# Substituting the interface of a minibinder against Plasmodium chabaudi DHFR

The starting design is a 67-residue helical minibinder that lies against a helix in the DHFR domain of Plasmodium chabaudi bifunctional dihydrofolate reductase-thymidylate synthase. All structures and binding outcomes here are computed, and none comes from an experiment.

Target sequence: DIYAICACCKVLNSNEKAGCFSNKTFKGLGNEGGLPWKCNSVDMKHFSSVTSYVNETNYMRLKWKRDRYMEKNNVKLNTDGIPSVDKLQNIVVMGKASWESIPSKFKPLQNRINIILSRTLKKEDLAKEYNNVIIINSVDDLFPILKCIKYYKCFIIGGASVYKEFLDRNLIKKIYFTRINNAYTCDVLFPDINEDLFKITSISDVYSSNNTTLDFVIYSK

Starting binder: GFLTSLSLKELYELYDVMEERSKTKEQRETFQRIINSEEDDEAERIFQEYVDRFNDPELLKLIERLR

Co-folded model of the target and the binder:
Amino acid sequence: DIYAICACCKVLNSNEKAGCFSNKTFKGLGNEGGLPWKCNSVDMKHFSSVTSYVNETNYMRLKWKRDRYMEKNNVKLNTDGIPSVDKLQNIVVMGKASWESIPSKFKPLQNRINIILSRTLKKEDLAKEYNNVIIINSVDDLFPILKCIKYYKCFIIGGASVYKEFLDRNLIKKIYFTRINNAYTCDVLFPDINEDLFKITSISDVYSSNNTTLDFVIYSK
Amino acid sequence: GFLTSLSLKELYELYDVMEERSKTKEQRETFQRIINSEEDDEAERIFQEYVDRFNDPELLKLIERLR
Repeated sequence: DIYAICACCKVLNSNEKAGCFSNKTFKGLGNEGGLPWKCNSVDMKHFSSVTSYVNETNYMRLKWKRDRYMEKNNVKLNTDGIPSVDKLQNIVVMGKASWESIPSKFKPLQNRINIILSRTLKKEDLAKEYNNVIIINSVDDLFPILKCIKYYKCFIIGGASVYKEFLDRNLIKKIYFTRINNAYTCDVLFPDINEDLFKITSISDVYSSNNTTLDFVIYSK
Repeated sequence: GFLTSLSLKELYELYDVMEERSKTKEQRETFQRIINSEEDDEAERIFQEYVDRFNDPELLKLIERLR
């Protein structure tokens, strides 16, 4: 199962109501190669918590399902170029631009298996200190990796084109959606969520950070 | 709970038996709800529902052995 996690703000000069926590008002994902807003520590802690959380007993159910699927379908594993993973962790998948936007002191995202999706990036293009980061050239390249390595959950963490491809292919089980309740200049938008497919199943309390409010919404199929 | 007390080997045995013995549509759907649960309390609750609704004596014997 594959999950998405994102944070979106309101778009400046939108006709949508200010201060309303409607999903249609929260589409702003990026501006000029970065976030539209300044660092929001509450959202950063949420992101880290969600993408780092593992549940060992649920993993046993997932492992049984995965092993059973592979047995029933006679799946043959190809481990070429796939690093060995002993510790149970989550996978995070991101586009090249999202990878480059991470400050160097936070690369790779700790305690998570980092995968970069890029049609053009090659392993030799990465600094040698990032030798454990996996590069895939297409979404289809992800699936053999998910069959070969030990992992709890796989999170798509951006950017917009990566979210769109996974959503268009109906690959996303849940969306962890942070609503940043201020309007900002945005040149990158989050793709439309098909509300016939995804329903809101959780809405958090409202939090405050750096002169803005935010909450955390979960969309589930 | 019972499910969280099992080793990986015991859990595989339990799930293999439950999958094999889930013959009716209702049994298969309830078993899939267990397997697809993301939360331990939910999985335990649905597991107990399965045990109570279908009263499978072979499953009950296995549960007693695994206790």

The binder's first two helices surround target Trp64 with Tyr12, Tyr15, Asp16, Glu19, Phe31 and Ile35, while its Leu8 and Leu11 rest on target Met60. In a binder loop, Glu38 forms salt bridges with target Lys153, Lys173 and Lys174. Each mutant is made from, and compared with, the best design so far, called the reference. All substitutions are in the binder.

## Leu11 to Gln, Asp16 to Thr, Ile35 to Met

What these substitutions do is boost predicted binding. Gln11 still touches target Met60, and Thr16 keeps the hydrogen bond to Trp64. Met35, in helix 2, retains isoleucine's contacts with target Trp64 and Lys65, adding Arg61 and a backbone hydrogen bond to Lys65. Its longer reach may help, though the three effects cannot be separated. This mutant becomes the reference.

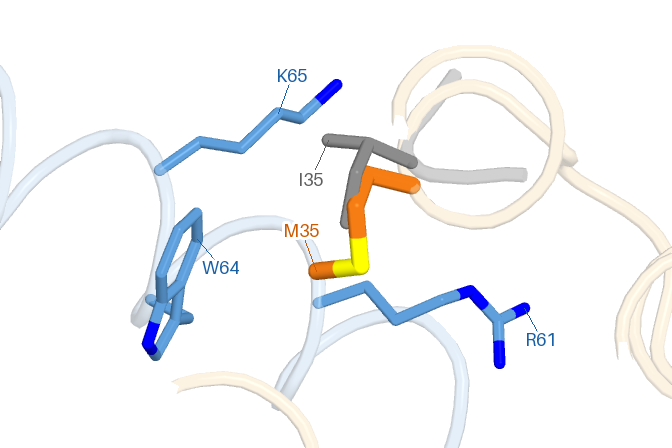
Ile35 to Met beside target Arg61, Trp64 and Lys65, with the old side chain gray, the new one orange and target residues blue. In every panel, a dashed line is a polar contact in that particular model; the text goes by what most predictions agree on, which may be fewer bonds.

## Glu19 to Asp, Asp40 to Asn

When it comes to this pair, predicted binding gets better. The shorter Asp19 stays against target Trp64 and keeps the salt bridge to Arg68, but loses the one to Lys72. In helix 3, Asn40 hydrogen-bonds to target Asn55, as aspartate does. The contacts do not explain the gain. Both substitutions join the reference.

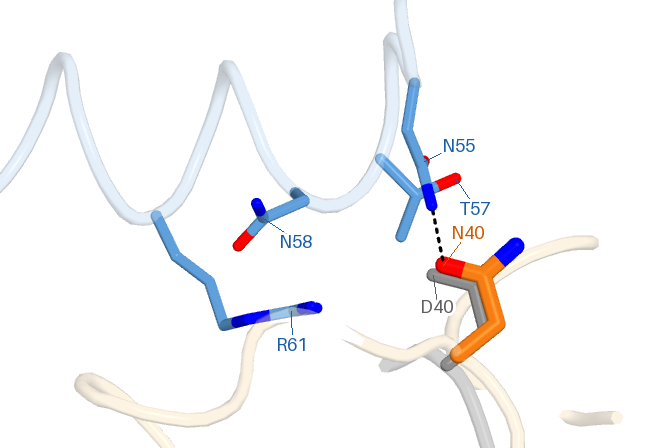
Asp40 to Asn with target Asn55, Thr57, Asn58 and Arg61.

## Tyr15 to Phe, Thr16 to Asp, Met35 to Ile

As far as modelled binding goes, this set is detrimental. Phe15 keeps tyrosine's contacts, and Asp16 adds a salt bridge to target Arg68. Ile35, however, loses target Arg61 and the backbone bond to Lys65, which may outweigh the additions. The reference stands.

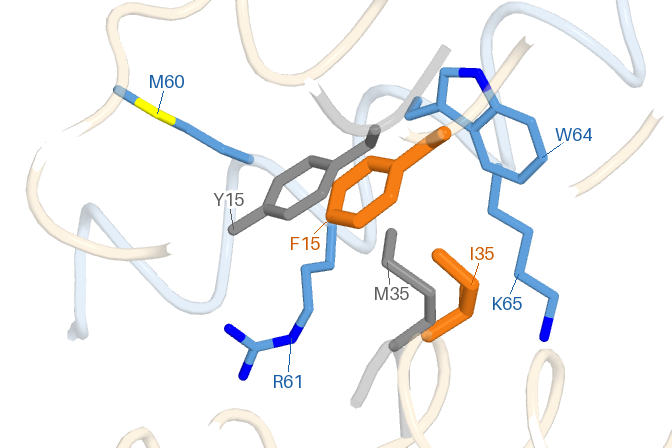
Met35 to Ile and Tyr15 to Phe with target Met60, Arg61, Trp64 and Lys65.

## Phe31 to Met

The predicted consequence of Phe31 to Met is weakened binding. Both side chains reach target Trp64 from helix 2, but a rigid aromatic ring probably fits the indole better than a flexible chain. Binder Thr4 and Asn40 also lose their contacts with target Thr57 and Asn55. Phe31 stays.

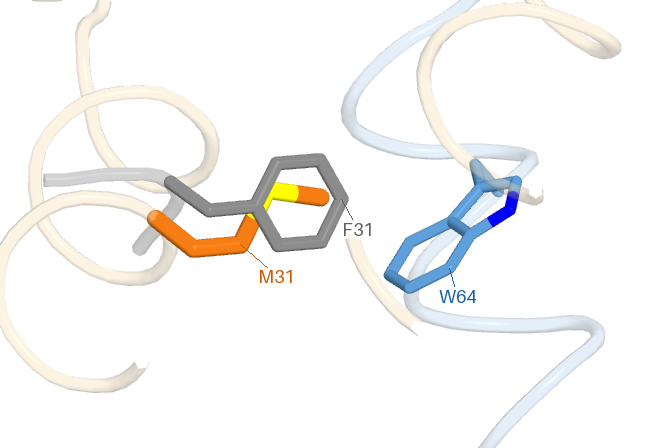
Phe31 to Met with target Trp64.

## Tyr12 to Trp, Asn36 to Asp, Asn40 to Arg

In this mutant, the computed interaction is greatly weakened. Tyr12 touches target Met60, Trp64 and Asp67 and hydrogen-bonds to Asp67, whereas the bulkier Trp12 keeps only Trp64. Asp36 pairs with target Lys65 but approaches the like charge of target Asp1, and Arg40 finds no stable partner. Any of these could contribute, and none is kept.

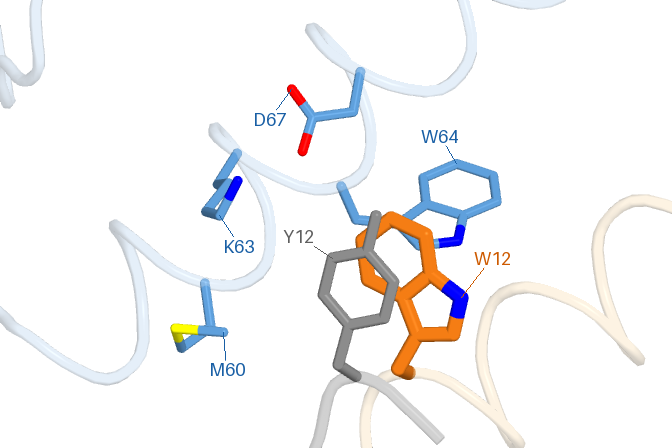
Tyr12 to Trp with target Met60, Lys63, Trp64 and Asp67.

## Gln11 to His, Asp19 to Trp

When this pair is modelled, the stability of the complex is about unchanged. His11 lies on target Met60 as glutamine does. Trp19 keeps target Trp64 but gives up the salt bridge to Arg68, while binder Leu8 and Tyr12 gain contact with target Lys63. Gains and losses may cancel, and the reference remains.

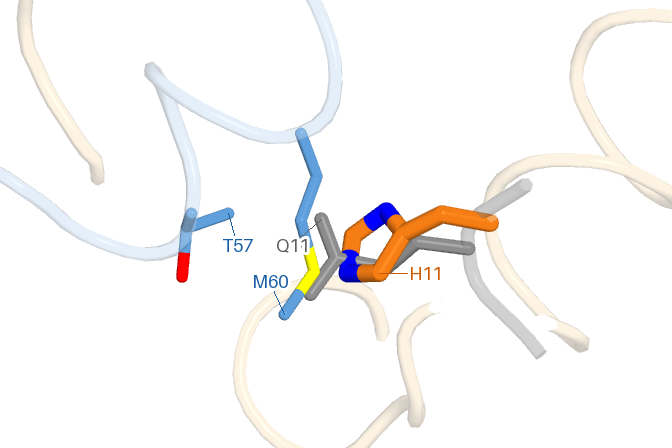
Gln11 to His with target Thr57 and Met60.

## Tyr12 to Glu, Tyr15 to Glu

What these glutamates do is sharply reduce predicted binding. In the reference, the two tyrosines of helix 1 together cover target Met60, Arg61, Trp64 and Asp67. The mutant cannot be placed reliably, so its contacts are unknown. Replacing rings with charges plausibly strips away the nonpolar cover of Trp64. Both tyrosines stay.

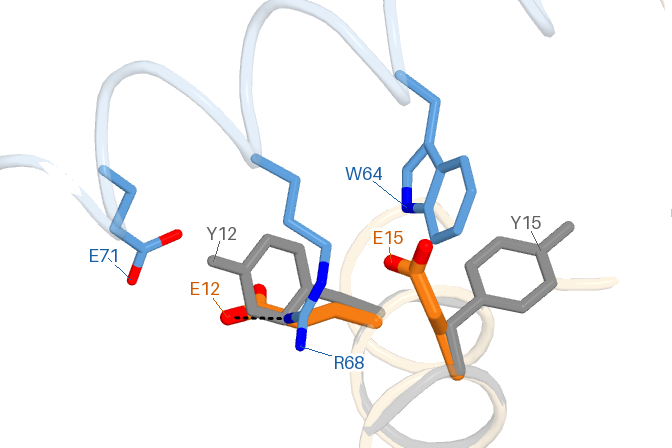
Tyr12 to Glu and Tyr15 to Glu with target Trp64, Arg68 and Glu71, the old binder overlaid on the new pose.

## Gln11 to Tyr, Tyr12 to Arg

With these two substitutions, predicted binding gets much worse. Tyr11 keeps target Met60 and adds a hydrogen bond to Thr57. Arg12 only grazes target Trp64 and, despite its opposite charge, does not pair with Asp67. Losing the ring at position 12 is a likely cause, though it is not tested alone. Neither is kept.

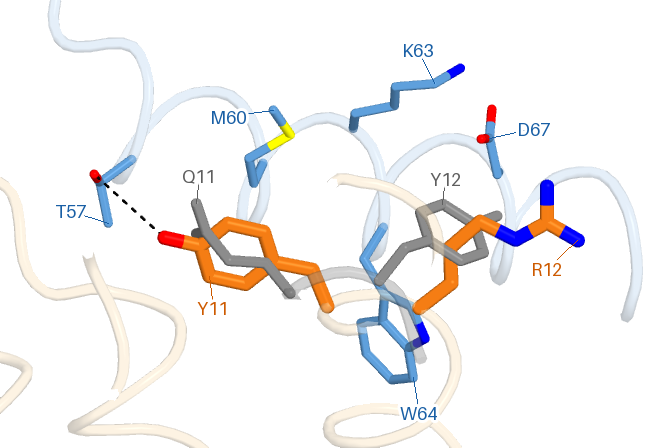
Tyr12 to Arg and Gln11 to Tyr with target Thr57, Met60, Lys63, Trp64 and Asp67.

## Ser37 to Glu, Asn40 to Leu

As far as computed binding goes, this pair is detrimental. Glu37 preserves the loop's backbone bond to target Arg61. Leu40 touches target Thr57, but its side chain cannot hydrogen-bond to Asn55, and binder Tyr12 loses its bond to target Asp67. These polar losses may explain the decline. The reference is unchanged.

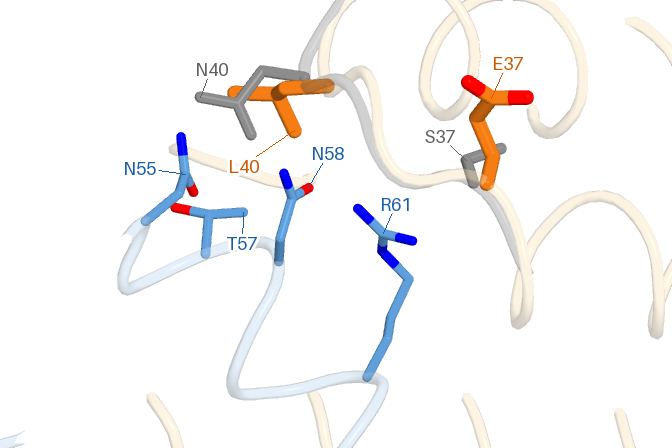
Asn40 to Leu and Ser37 to Glu with target Asn55, Thr57, Asn58 and Arg61.

## Gln11 to His

The predicted consequence of Gln11 to His alone is slightly strengthened binding. The partner is still target Met60, so the contacts give no clear reason, although a flat ring may sit better on methionine. The result suggests that Trp19 offsets a small benefit in the earlier pairing. His11 enters the reference.

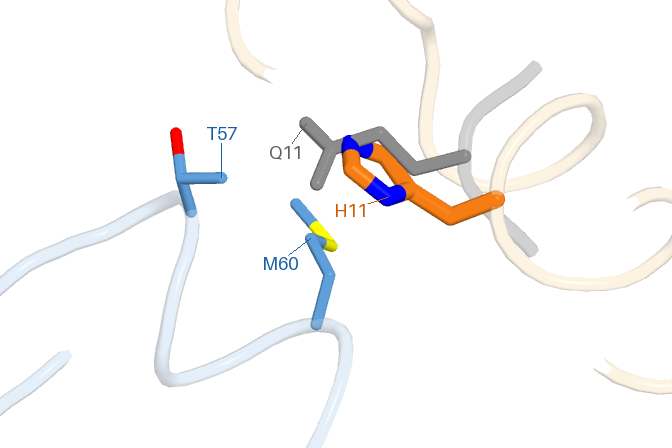
Gln11 to His with target Thr57 and Met60.

## Met35 to His, Ser37 to His

In this mutant, the predicted interaction is severely weakened, and no dependable binding arrangement emerges. In the reference, Met35 fits among target Arg61, Trp64 and Lys65, while Ser37 makes a backbone bond to Arg61. Two rigid, polar rings may not fit this close approach. Both are discarded.

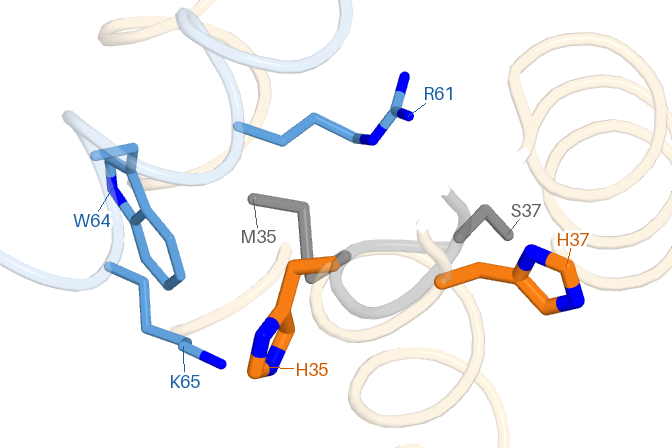
Met35 to His and Ser37 to His with target Arg61, Trp64 and Lys65.

## Tyr12 to Val, Ser37 to Gln, Glu38 to Trp

When these three are modelled, the complex is strongly destabilized, and the binder's position becomes uncertain. Valine lacks tyrosine's ring and its hydroxyl for target Asp67, and tryptophan cannot replace the salt bridges from Glu38 to the target's lysines. Either loss could matter, as could the larger Gln37. The reference holds.

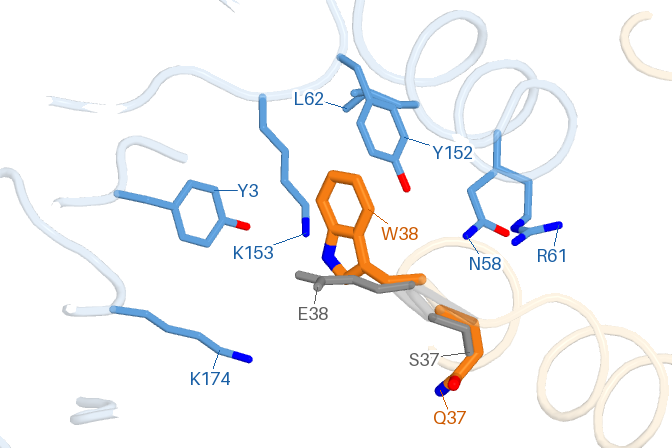
Glu38 to Trp and Ser37 to Gln with target Tyr3, Asn58, Arg61, Leu62, Tyr152, Lys153 and Lys174.

## His11 to Met, Thr16 to Phe

What this pair does is greatly reduce expected binding. Met11 still meets target Met60. Thr16 hydrogen-bonds to target Trp64 and Arg68 in the current reference, whereas Phe16 merely brushes them, suggesting that a small polar group suits this spot. Binder Ile34 also loses a backbone bond to target Arg61. Neither substitution is retained.

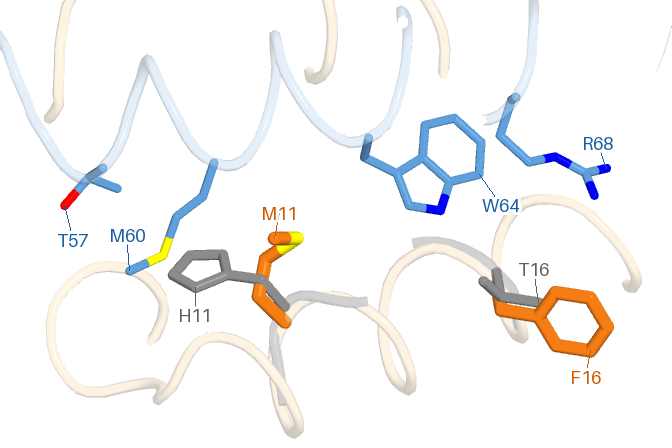
His11 to Met and Thr16 to Phe with target Thr57, Met60, Trp64 and Arg68.

## Leu8 to Trp, Tyr12 to His, Glu39 to Phe

When it comes to this set, predicted binding stays about where it is. His12 keeps only target Trp64, but Trp8 adds that residue to leucine's contacts with Met60 and Lys63, perhaps compensating. Loop position 39 hardly meets the target in either form, while binder Glu38 trades target Tyr3 and Lys173 for a backbone bond to Asn55. The reference is kept.

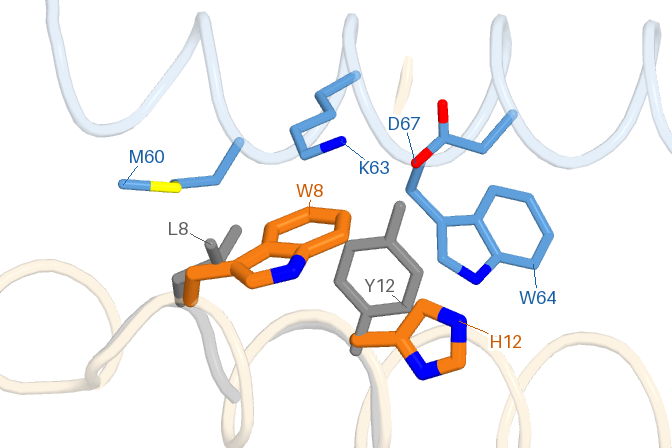
Leu8 to Trp and Tyr12 to His with target Met60, Lys63, Trp64 and Asp67.

## Met35 to Ile, Leu60 to Lys

For modelled binding, this pair is detrimental. Ile35 again loses target Arg61 and the backbone bond to Lys65. Binder position 60, in helix 4, has no lasting target contact as either residue. That points toward the branched isoleucine, although Lys60 could affect the binder's own fold. Both are dropped.

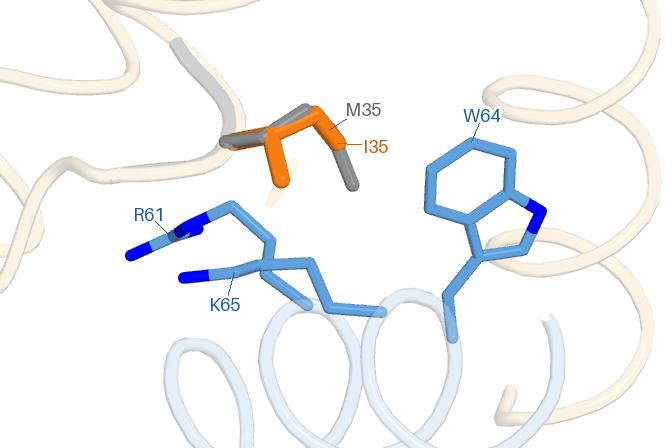
Met35 to Ile with target Arg61, Trp64 and Lys65.

## His11 to Glu

The predicted consequence of His11 to Glu is much weaker binding. Glu11 still touches target Met60, but binder Ile34 and Asn40 lose their hydrogen bonds to target Arg61 and Asn55. Since the similarly sized glutamine is only slightly behind histidine, the likely problem is a negative charge against nonpolar methionine. His11 stays.

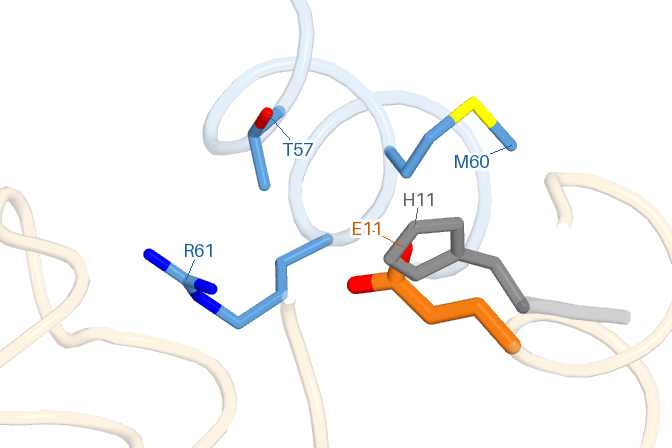
His11 to Glu with target Thr57, Met60 and Arg61.

## The resulting design and what the target wants

The best design carries Leu11 to His, Asp16 to Thr, Glu19 to Asp, Ile35 to Met and Asp40 to Asn. It is predicted to bind far better than the start, with a confidently modelled interface.

Final binder: GFLTSLSLKEHYELYTVMDERSKTKEQRETFQRIMNSEENDEAERIFQEYVDRFNDPELLKLIERLR

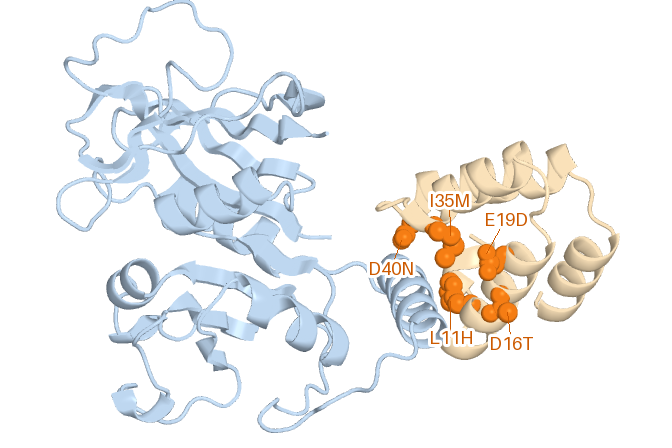
The final complex, with the target pale blue, the binder pale orange and side chains that differ from the start as orange spheres.

The predictions favor a binder that encloses target Trp64 with aromatic residues at positions 12, 15 and 31 and a flexible methionine at 35. Of these, only Phe31 is tested alone. Over target Met60, they favor a hydrophobic residue at binder position 8 and histidine at 11, with glutamine close behind.

Around this core, the favored binder residues are polar: Thr16 for target Trp64 and Arg68, Asp19 beside Trp64, Asn40 for target Asn55, and Glu38 for the target's lysine cluster. These preferences rest on combined substitutions and are less certain.

The clearest things to avoid are glutamate at position 11 and methionine at 31. The predictions also disfavor combinations that put a bulky ring at 16, isoleucine or histidine at 35, or leucine or arginine at 40. Every mutant lacking Tyr12 is predicted to bind far worse, except the one with His12 alongside Trp8 and Phe39, so tyrosine is the best-supported choice there.